A histidine on a helix of thermostable carboxypeptidase 1, from Gammaproteobacteria, sat where two loops of our starting nanobody met. The structures and outcomes we will look at came from a structural model, so they are plausible predictions that nobody has verified.

Here is the target: MSNKSHYQQLTRTFQRLSRFSHLSAIASWDMFTMMPPGGSTARGEALAELNVLEHQLLTDPKVAQWIAAAGQEDLNDVEQANLREMARRHHQAALLPESLVEAKSLAGSRCEHAWRSQRPANDWQGFAQNLKEVVKYSREEAKLRAEAKGCSPYDALLDIFEPDMTSAQLDVLFADVKTWLPDLLNRAVSKQSHQPLIAPVGPFPTALQRELGLETMSQLGFDFNVGRLDISAHPFCGGVPEDVRITTRYDENELLSALFGVIHETGARPL

And here is the starting nanobody: DVQLQASGGGSVQAGGSLRLSCVASQNLNSFYIMGWYRQVPGSQRERVALIHMEDTAYAGSVEGRFTISRDNAKNSIYLQMNNLKPEDSAVYYCRAYGNRDYWGQGTQVTVSS

Predicted starting complex, target first:
């Protein structure tokens, strides 16, 4: 007699989801760092398919049936906690239609693709138009979640700004702001100093800044066997705990902005 | 804070029916697993019925006699208990798992022969 047959089916399904999510994270990181500009349409479509596949696997009617049945199985405390997390993930995914998952993924990819050329061209208007589509789908997600919880769309938007927000797209938008805002603030503070510090005299070659960043990460305990530092249009920390991708942006006329960015991203990365 | 208010317990003769209610202080879509448990003094709490979204599961001892259901409009889950037996006598607790694990106050069910 199988004491845990439904729990074991859930474990297999969620292990598959975890592995697909790992691939999605690396493909997304590559989109921001290494992908040639001509590959963006194909990458965006592939990521949308993977996101839809993950949603379909997670919302399979069998998953709901297994969650209910596994609740009656003889599970230990760790397995009970895992089941509750599986139930949470299934419930959250089931609130969203597949078409919204696809549309949001494609809008995000289009926004990221266009930003690669819009940033150096100072095309803020073009960026704002693409961002508007991303925000549109994130608001549609927030509305669906608000309706399910029985609160107003305004209350759902307010919940998005709370520490326990669940919208992945809004998390990406706020994570993006966090990657550049500290550097801008640091530059503004440095330029407003009226007392000369004994500041290093530039220019500061990007190779030297990279070596300083790598040494600083090492001093902070970063494990280069499971992570790396690369250049991106905007700094972020991506990947998974076993495959960590930290990115930064260098300016030959500013030493501290990239360094503080690296320190921030290394310190914020969960171990 | 989430509050769960259980009610509907009481005394009934064997073969009778009771309906337990559990009213939550917030929308039921805030919870991922909900259910009913029971405890006889000196024993561990027994899982009776669970509901996840629309899918249900029952302990073997109550299957076919008990039905768990939910009414989102009333923020309530129910346990319809039919063909009650003396061994069903216990304190019944509702449980809701969402961001945290919430338990209602018990309601006593007593089935006399």
């Amino acid at each position: 007699m199988s004491n845990k047959s439904h729990y074991q089916q859930l474990t297999r399904t969620f292990q598959r989801l975890s592995r697909f999510s790992h691939l999605s994270a690396i493909a997304s990181w590559d989109m921001f760092t290494m992908m040639p500009p001509g590959g963006s349409t194909a990458r965006g479509e592939a990521l949308a398919e993977l996101n839809v596949l993950e949603h379909q696997l997670l919302t399979d009617p069998k998953v709901a049936q297994w969650i209910a049945a596994a609740g009656q199985e003889d599970l230990n405390d760790v397995e009970q906690a895992n089941l509750r997390e599986m139930a949470r993930r299934h419930h959250q995914a089931a609130l969203l239609p597949e078409s919204l998952v696809e549309a949001k993924s494609l809008a995000g990819s289009r926004c990221e693709h266009a930003w690669r050329s819009q940033r150096p061209a100072n095309d803020w208007q073009g960026f704002a138009q693409n961002l508007k589509e991303v925000v549109k789908y994130s608001r549609e997600e927030a509305k669906l979640r608000a309706e399910a919880k029985g609160c107003s769309p305004y209350d759902a938007l307010l919940d998005i700004f709370e520490p326990d927000m669940t919208s992945a797209q809004l998390d990406v938008l706020f994570a993006d702001v966090k990657t550049w805002l500290p550097d801008l603030l640091n530059r503004a503070v440095s330029k407003q100093s009226h007392q000369p510090l004994i500041a290093p005299v530039g220019p500061f070659p990007t190779a030297l800044q990279r070596e300083l960043g790598l040494e600083t990460m090492s001093q902070l305990g970063f494990d280069f066997n499971v992570g790396r530092l690369d250049i991106s249009a905007h700094p972020f920390c991506g990947g998974v705990p076993e495959d960590v991708r930290i990115t930064t942006r260098y300016d030959e006329n500013e030493l501290l902005s990239a360094l503080f960015g690296v320190i921030h991203e290394t310190g914020a990365r969960p171990l | 804070d989430v509050q769960l208010q259980a009610s509907g317990g009481g005394s009934v003769q064997a073969g009778g029916s009771l309906r337990l209610s559990c009213v939550a202080s917030q929308n039921l879509n805030s919870f991922y697993i909900m259910g009913w448990y029971r405890q006889v003094p000196g024993s561990q709490r027994e899982r009776v019925a669970l509901i996840h979204m629309e899918d249900t599961a029952y302990a073997g001892s109550v299957e076919g006699r008990f039905t768990i259901s939910r009414d989102n409009a009333k923020n309530s889950i129910y346990l319809q208990m039919n063909n009650l037996k003396p061994e069903d006598s216990a304190v019944y607790y509702c449980r809701a798992y969402g961001n945290r694990d919430y338990w209602g106050q018990g309601t006593q069910v007593t089935v006399s022969s």

I number both chains sequentially, without an antibody numbering scheme. That histidine was the target's H91, reached by CDR1 and CDR2. CDR2 also lay along the target's helix from A64 to Q72, while CDR3 met its R84. Every swap was in the nanobody, and each mutant was built on and compared with the current lead, the best design so far.

We began with N29L and A57G. N29, in CDR1, hydrogen-bonded to the target's H91 and A148. A57, in CDR2, rested on the target's A68, its backbone bonding to Q72. Predicted binding was sharply reduced, and the starting design stayed. No reliable pose emerged. Leucine cannot hydrogen-bond through its side chain and glycine gives up a methyl group, so either could have been responsible.

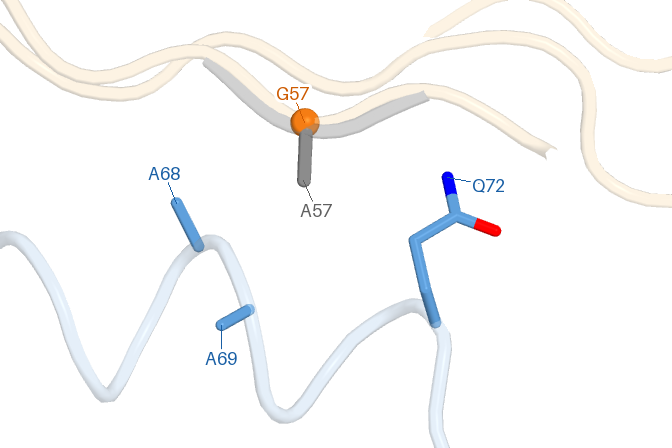
A57G overlaid on the earlier pose near A68, A69 and Q72, with the old side chain gray, the new one orange and target residues blue. Dashes in these pictures mark polar contacts in a single prediction; only those that persist from model to model count as bonds in the text.

Next came H52M, in CDR2. The histidine nestled among the target's A64, I67, A87 and H90, and hydrogen-bonded to H90. This swap was computed to be highly unfavorable and was dropped. The model could not settle on a complex, probably because flexible methionine supplies neither the flat ring nor its hydrogen bond.

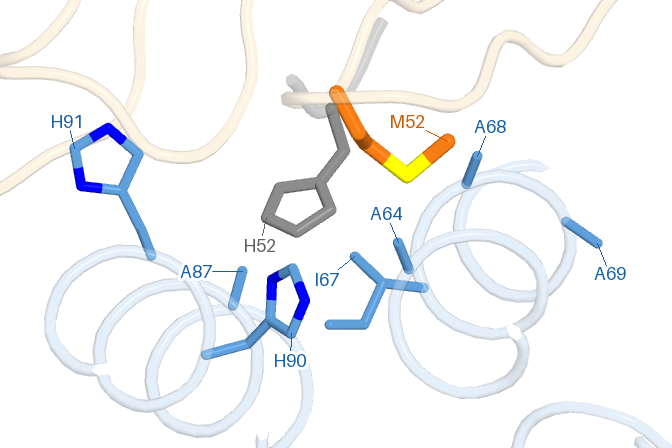
H52M overlaid on the earlier pose among target residues including I67, A87 and H90.

Then we had S30N with Y97L. S30, in CDR1, had no lasting contact, while Y97, in CDR3, leaned on the target's R84. The pair was expected to enhance affinity, and this mutant became the current lead. N30 bonded to the backbone of the target's K149, L97 still lay against R84, and the nanobody's N99 gained a backbone bond to R84. Asparagine's longer reach and leucine's smaller bulk may both have helped.

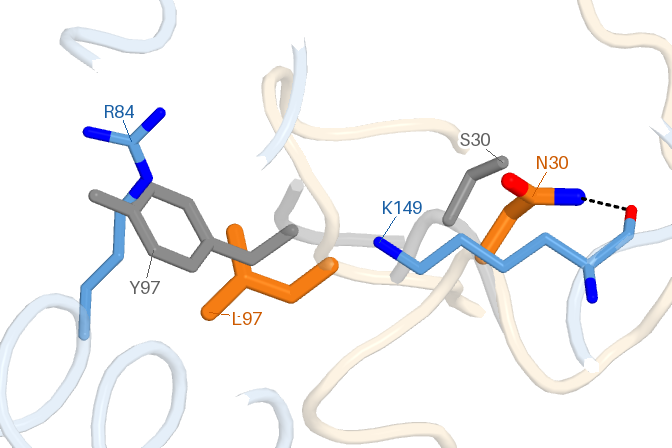
Y97L and S30N with the target's R84 and K149.

M34L changed a CDR1 residue with no persistent target contact. Predicted binding improved, and the leucine was carried forward. It made no lasting contact either, so the interface does not explain the gain.

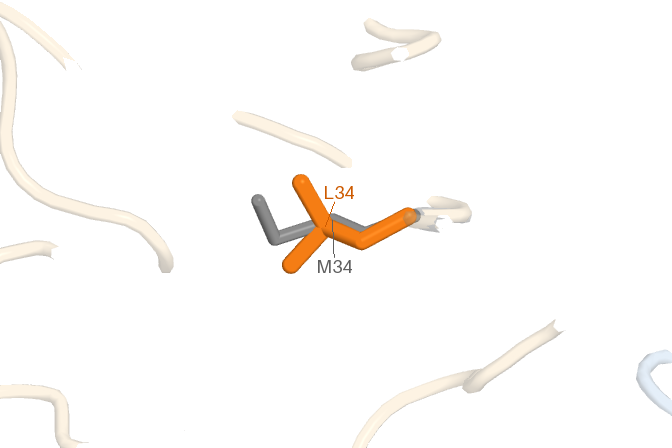
M34L, with no target residue close enough to be drawn.

The following mutant combined D55Y and G98R. D55, in CDR2, lay against the target's A64 and Q65, and G98, in CDR3, just grazed R84. Together they were expected to reduce affinity greatly, and neither was kept. Y55 held the same partners and R98 formed a salt bridge with the target's D159, but the nanobody's N99 lost a hydrogen bond it had been making to D159. Arginine may have disturbed the loop, though the tyrosine could also have been costly.

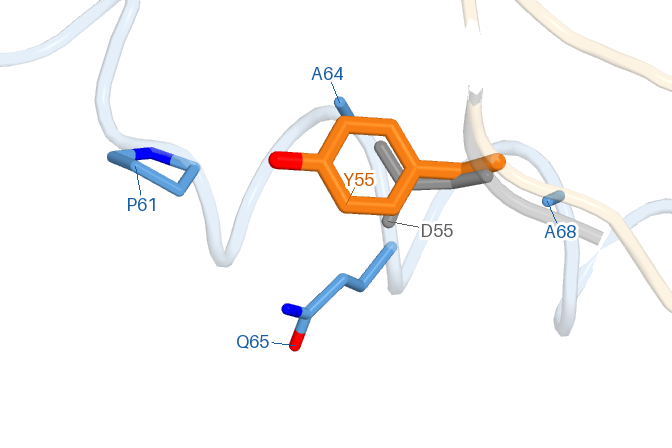
D55Y beside the target's P61, A64, Q65 and A68.

With Y32L we returned to CDR1, where the tyrosine covered the target's A87, R88 and H91. Predicted binding was much reduced, so tyrosine stayed. Leucine touched the same residues, yet elsewhere the nanobody's I33 lost A87, its M53 lost H91, and its N99 lost the bond to D159. The broad ring seems to have seated the surrounding loops.

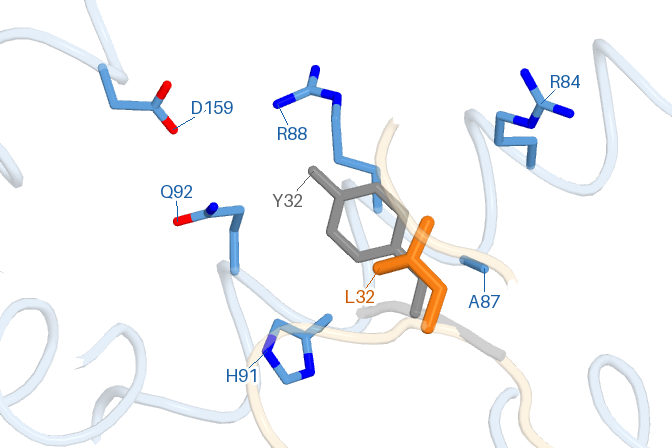
Y32L near target residues including A87, R88 and H91.

N29G removed the side chain of the asparagine that bonded to the target's H91 and A148. It was computed to be favorable and joined the current lead. Glycine only brushed H91, A148 and the target's K149. Those contacts hardly explain the gain, but perhaps a residue without a side chain let the loop sit more comfortably.

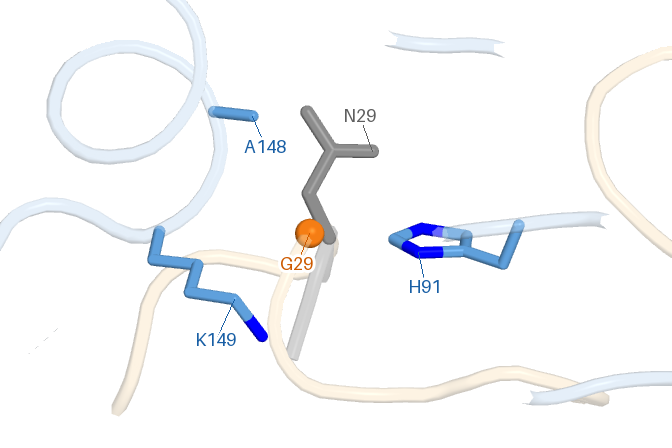
N29G beside the target's H91, A148 and K149.

Now consider D55G with G98Y. D55 touched the target's A64 and Q65, and G98 by then bonded to R84 through its backbone. Here the model expected a large loss of affinity, and both swaps were discarded. There was no dependable pose. Lost packing at 55 or crowding at 98 could account for that.

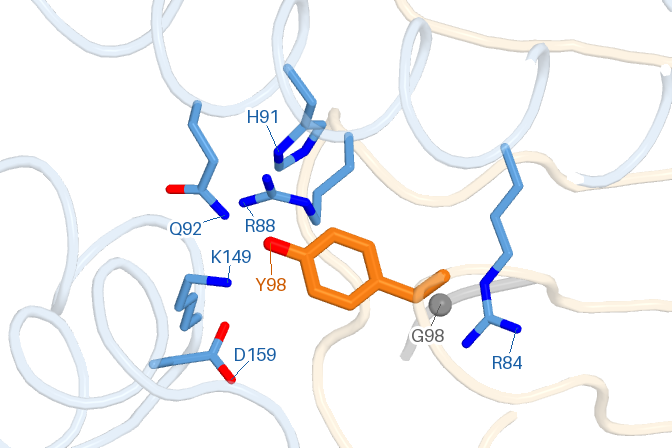
G98Y overlaid on the earlier pose near target residues including R84, R88 and D159.

L97Y put the original tyrosine back in place of the leucine lying against the target's R84. The reversal was computed to be strongly unfavorable, and leucine remained. No convincing complex formed. Because this swap came alone, it showed that leucine mattered in the current lead, possibly by leaving the CDR3 backbone room to approach R84.

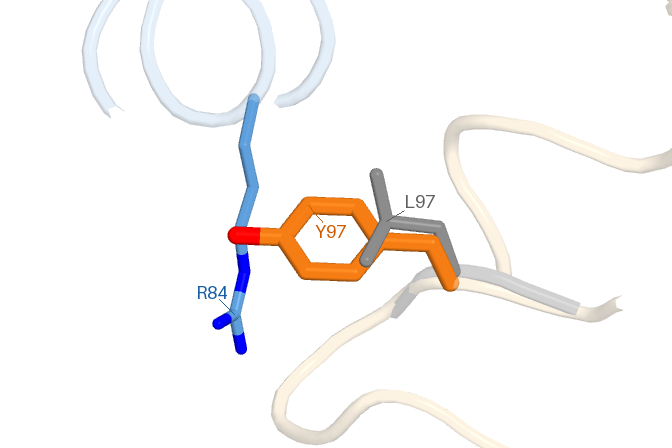
L97Y overlaid on the earlier pose beside the target's R84.

Y32K replaced the ring over the target's A87, R88 and H91 with lysine. Predicted binding fell steeply, and the swap was rejected. The mutant found no secure pose. Like leucine, lysine lacks an aromatic face, and it probably added repulsion from R88.

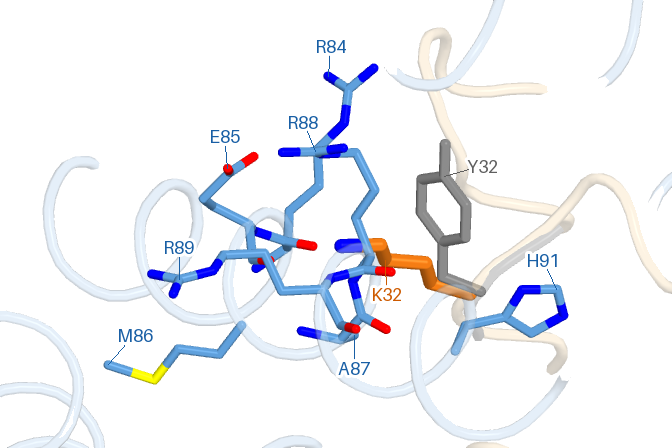
Y32K overlaid on the earlier pose near target residues including R84, A87, R88 and H91.

Another mutant paired G29Y with G98T. G29 lightly touched the target's H91, A148 and K149, while G98's backbone bonded to R84. These swaps were expected to reduce affinity substantially, so both glycines stayed. The model could not place the nanobody with confidence. Either position may have lacked room for the added side chain.

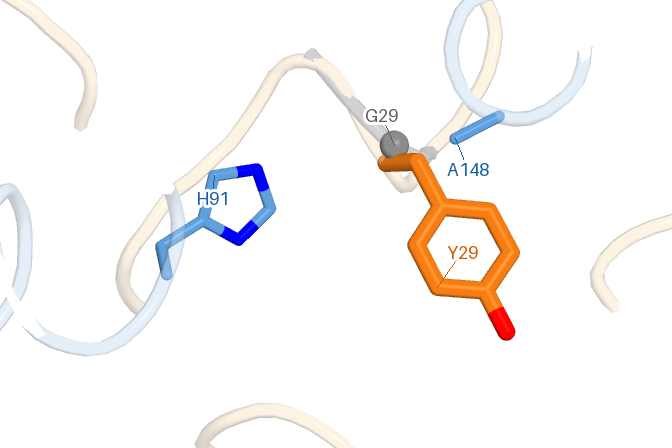
G29Y beside the target's H91 and A148.

N27Y and Y32Q both altered CDR1, where N27 rested on the target's K149 and G150, and Y32 on its A87, R88 and H91. The combination was computed to be very unfavorable and was set aside. No trustworthy pose resulted. Losing the ring at 32 fits the earlier mutants, although N27Y may have contributed.

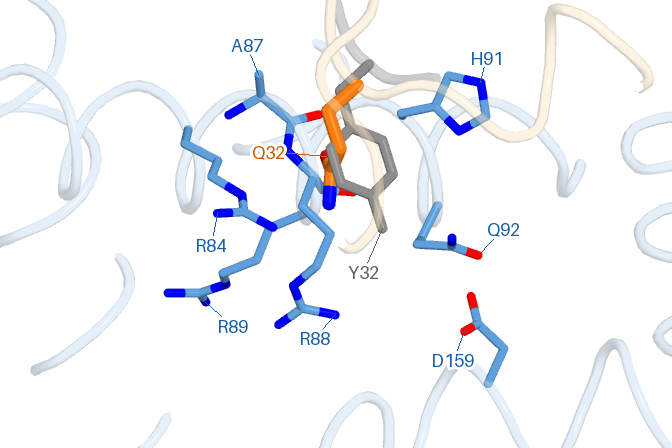
Y32Q overlaid on the earlier pose near target residues including A87, R88 and H91.

Y58N shrank a CDR2 residue that only skimmed the target's Q72. Predicted binding was improved, giving us a new current lead. Asparagine stayed just as peripheral, but the target's A68 now met the nanobody's H52 instead of its L50. A small resettling of CDR2 may have been the benefit.

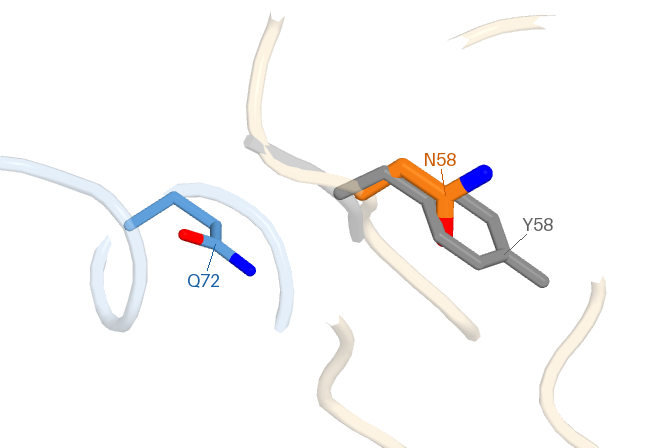
Y58N beside the target's Q72.

M53E put a charge in CDR2 where methionine lay against the target's H91. The swap was expected to reduce affinity severely and was not retained. No well-defined complex remained, plausibly because a carboxylate is costly to bury where a nonpolar side chain had packed.

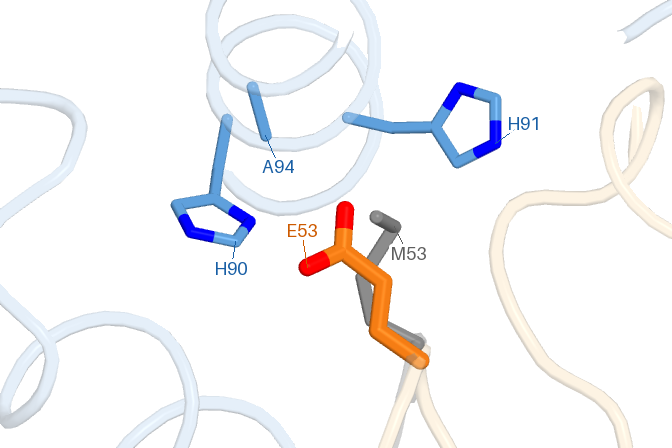
M53E overlaid on the earlier pose near the target's H90, H91 and A94.

The best design overall therefore carried N29G, S30N, M34L, Y58N and Y97L. Its predicted binding was greatly improved over the start, and its interface was modelled with confidence.

This was its sequence: DVQLQASGGGSVQAGGSLRLSCVASQNLGNFYILGWYRQVPGSQRERVALIHMEDTANAGSVEGRFTISRDNAKNSIYLQMNNLKPEDSAVYYCRALGNRDYWGQGTQVTVSS

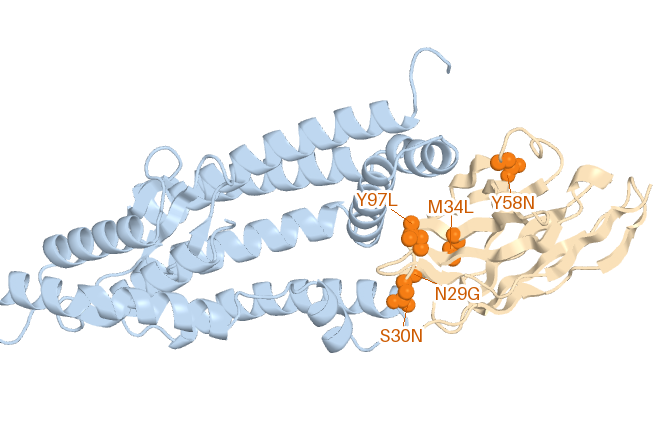
The final complex, with the target pale blue, the nanobody pale orange and the side chains that differ from the start as orange spheres.

So what did this target want? The predictions favored an aromatic ring at nanobody position 32, over the target's A87, R88 and H91, a histidine at 52 bonding to H90, and a nonpolar methionine at 53 against H91. They favored glycine at 29, whose backbone bonded to the target's H91 and A148 in the final model, beside an asparagine at 30 reaching the backbone of K149. At the target's R84, they preferred leucine at 97, with G98 and N99 bonding through their backbones. The nanobody's R47, L50, D55 and A57 held the helix from A64 to Q72, though none was tested alone. Away from direct contact, leucine at 34 and asparagine at 58 were preferred.

The predictions argued against losing the ring at 32 or 52, putting an acidic residue at 53, or restoring tyrosine at 97. Larger side chains in place of the glycines at 29 and 98 also looked best avoided, with the caution that those swaps always came in pairs.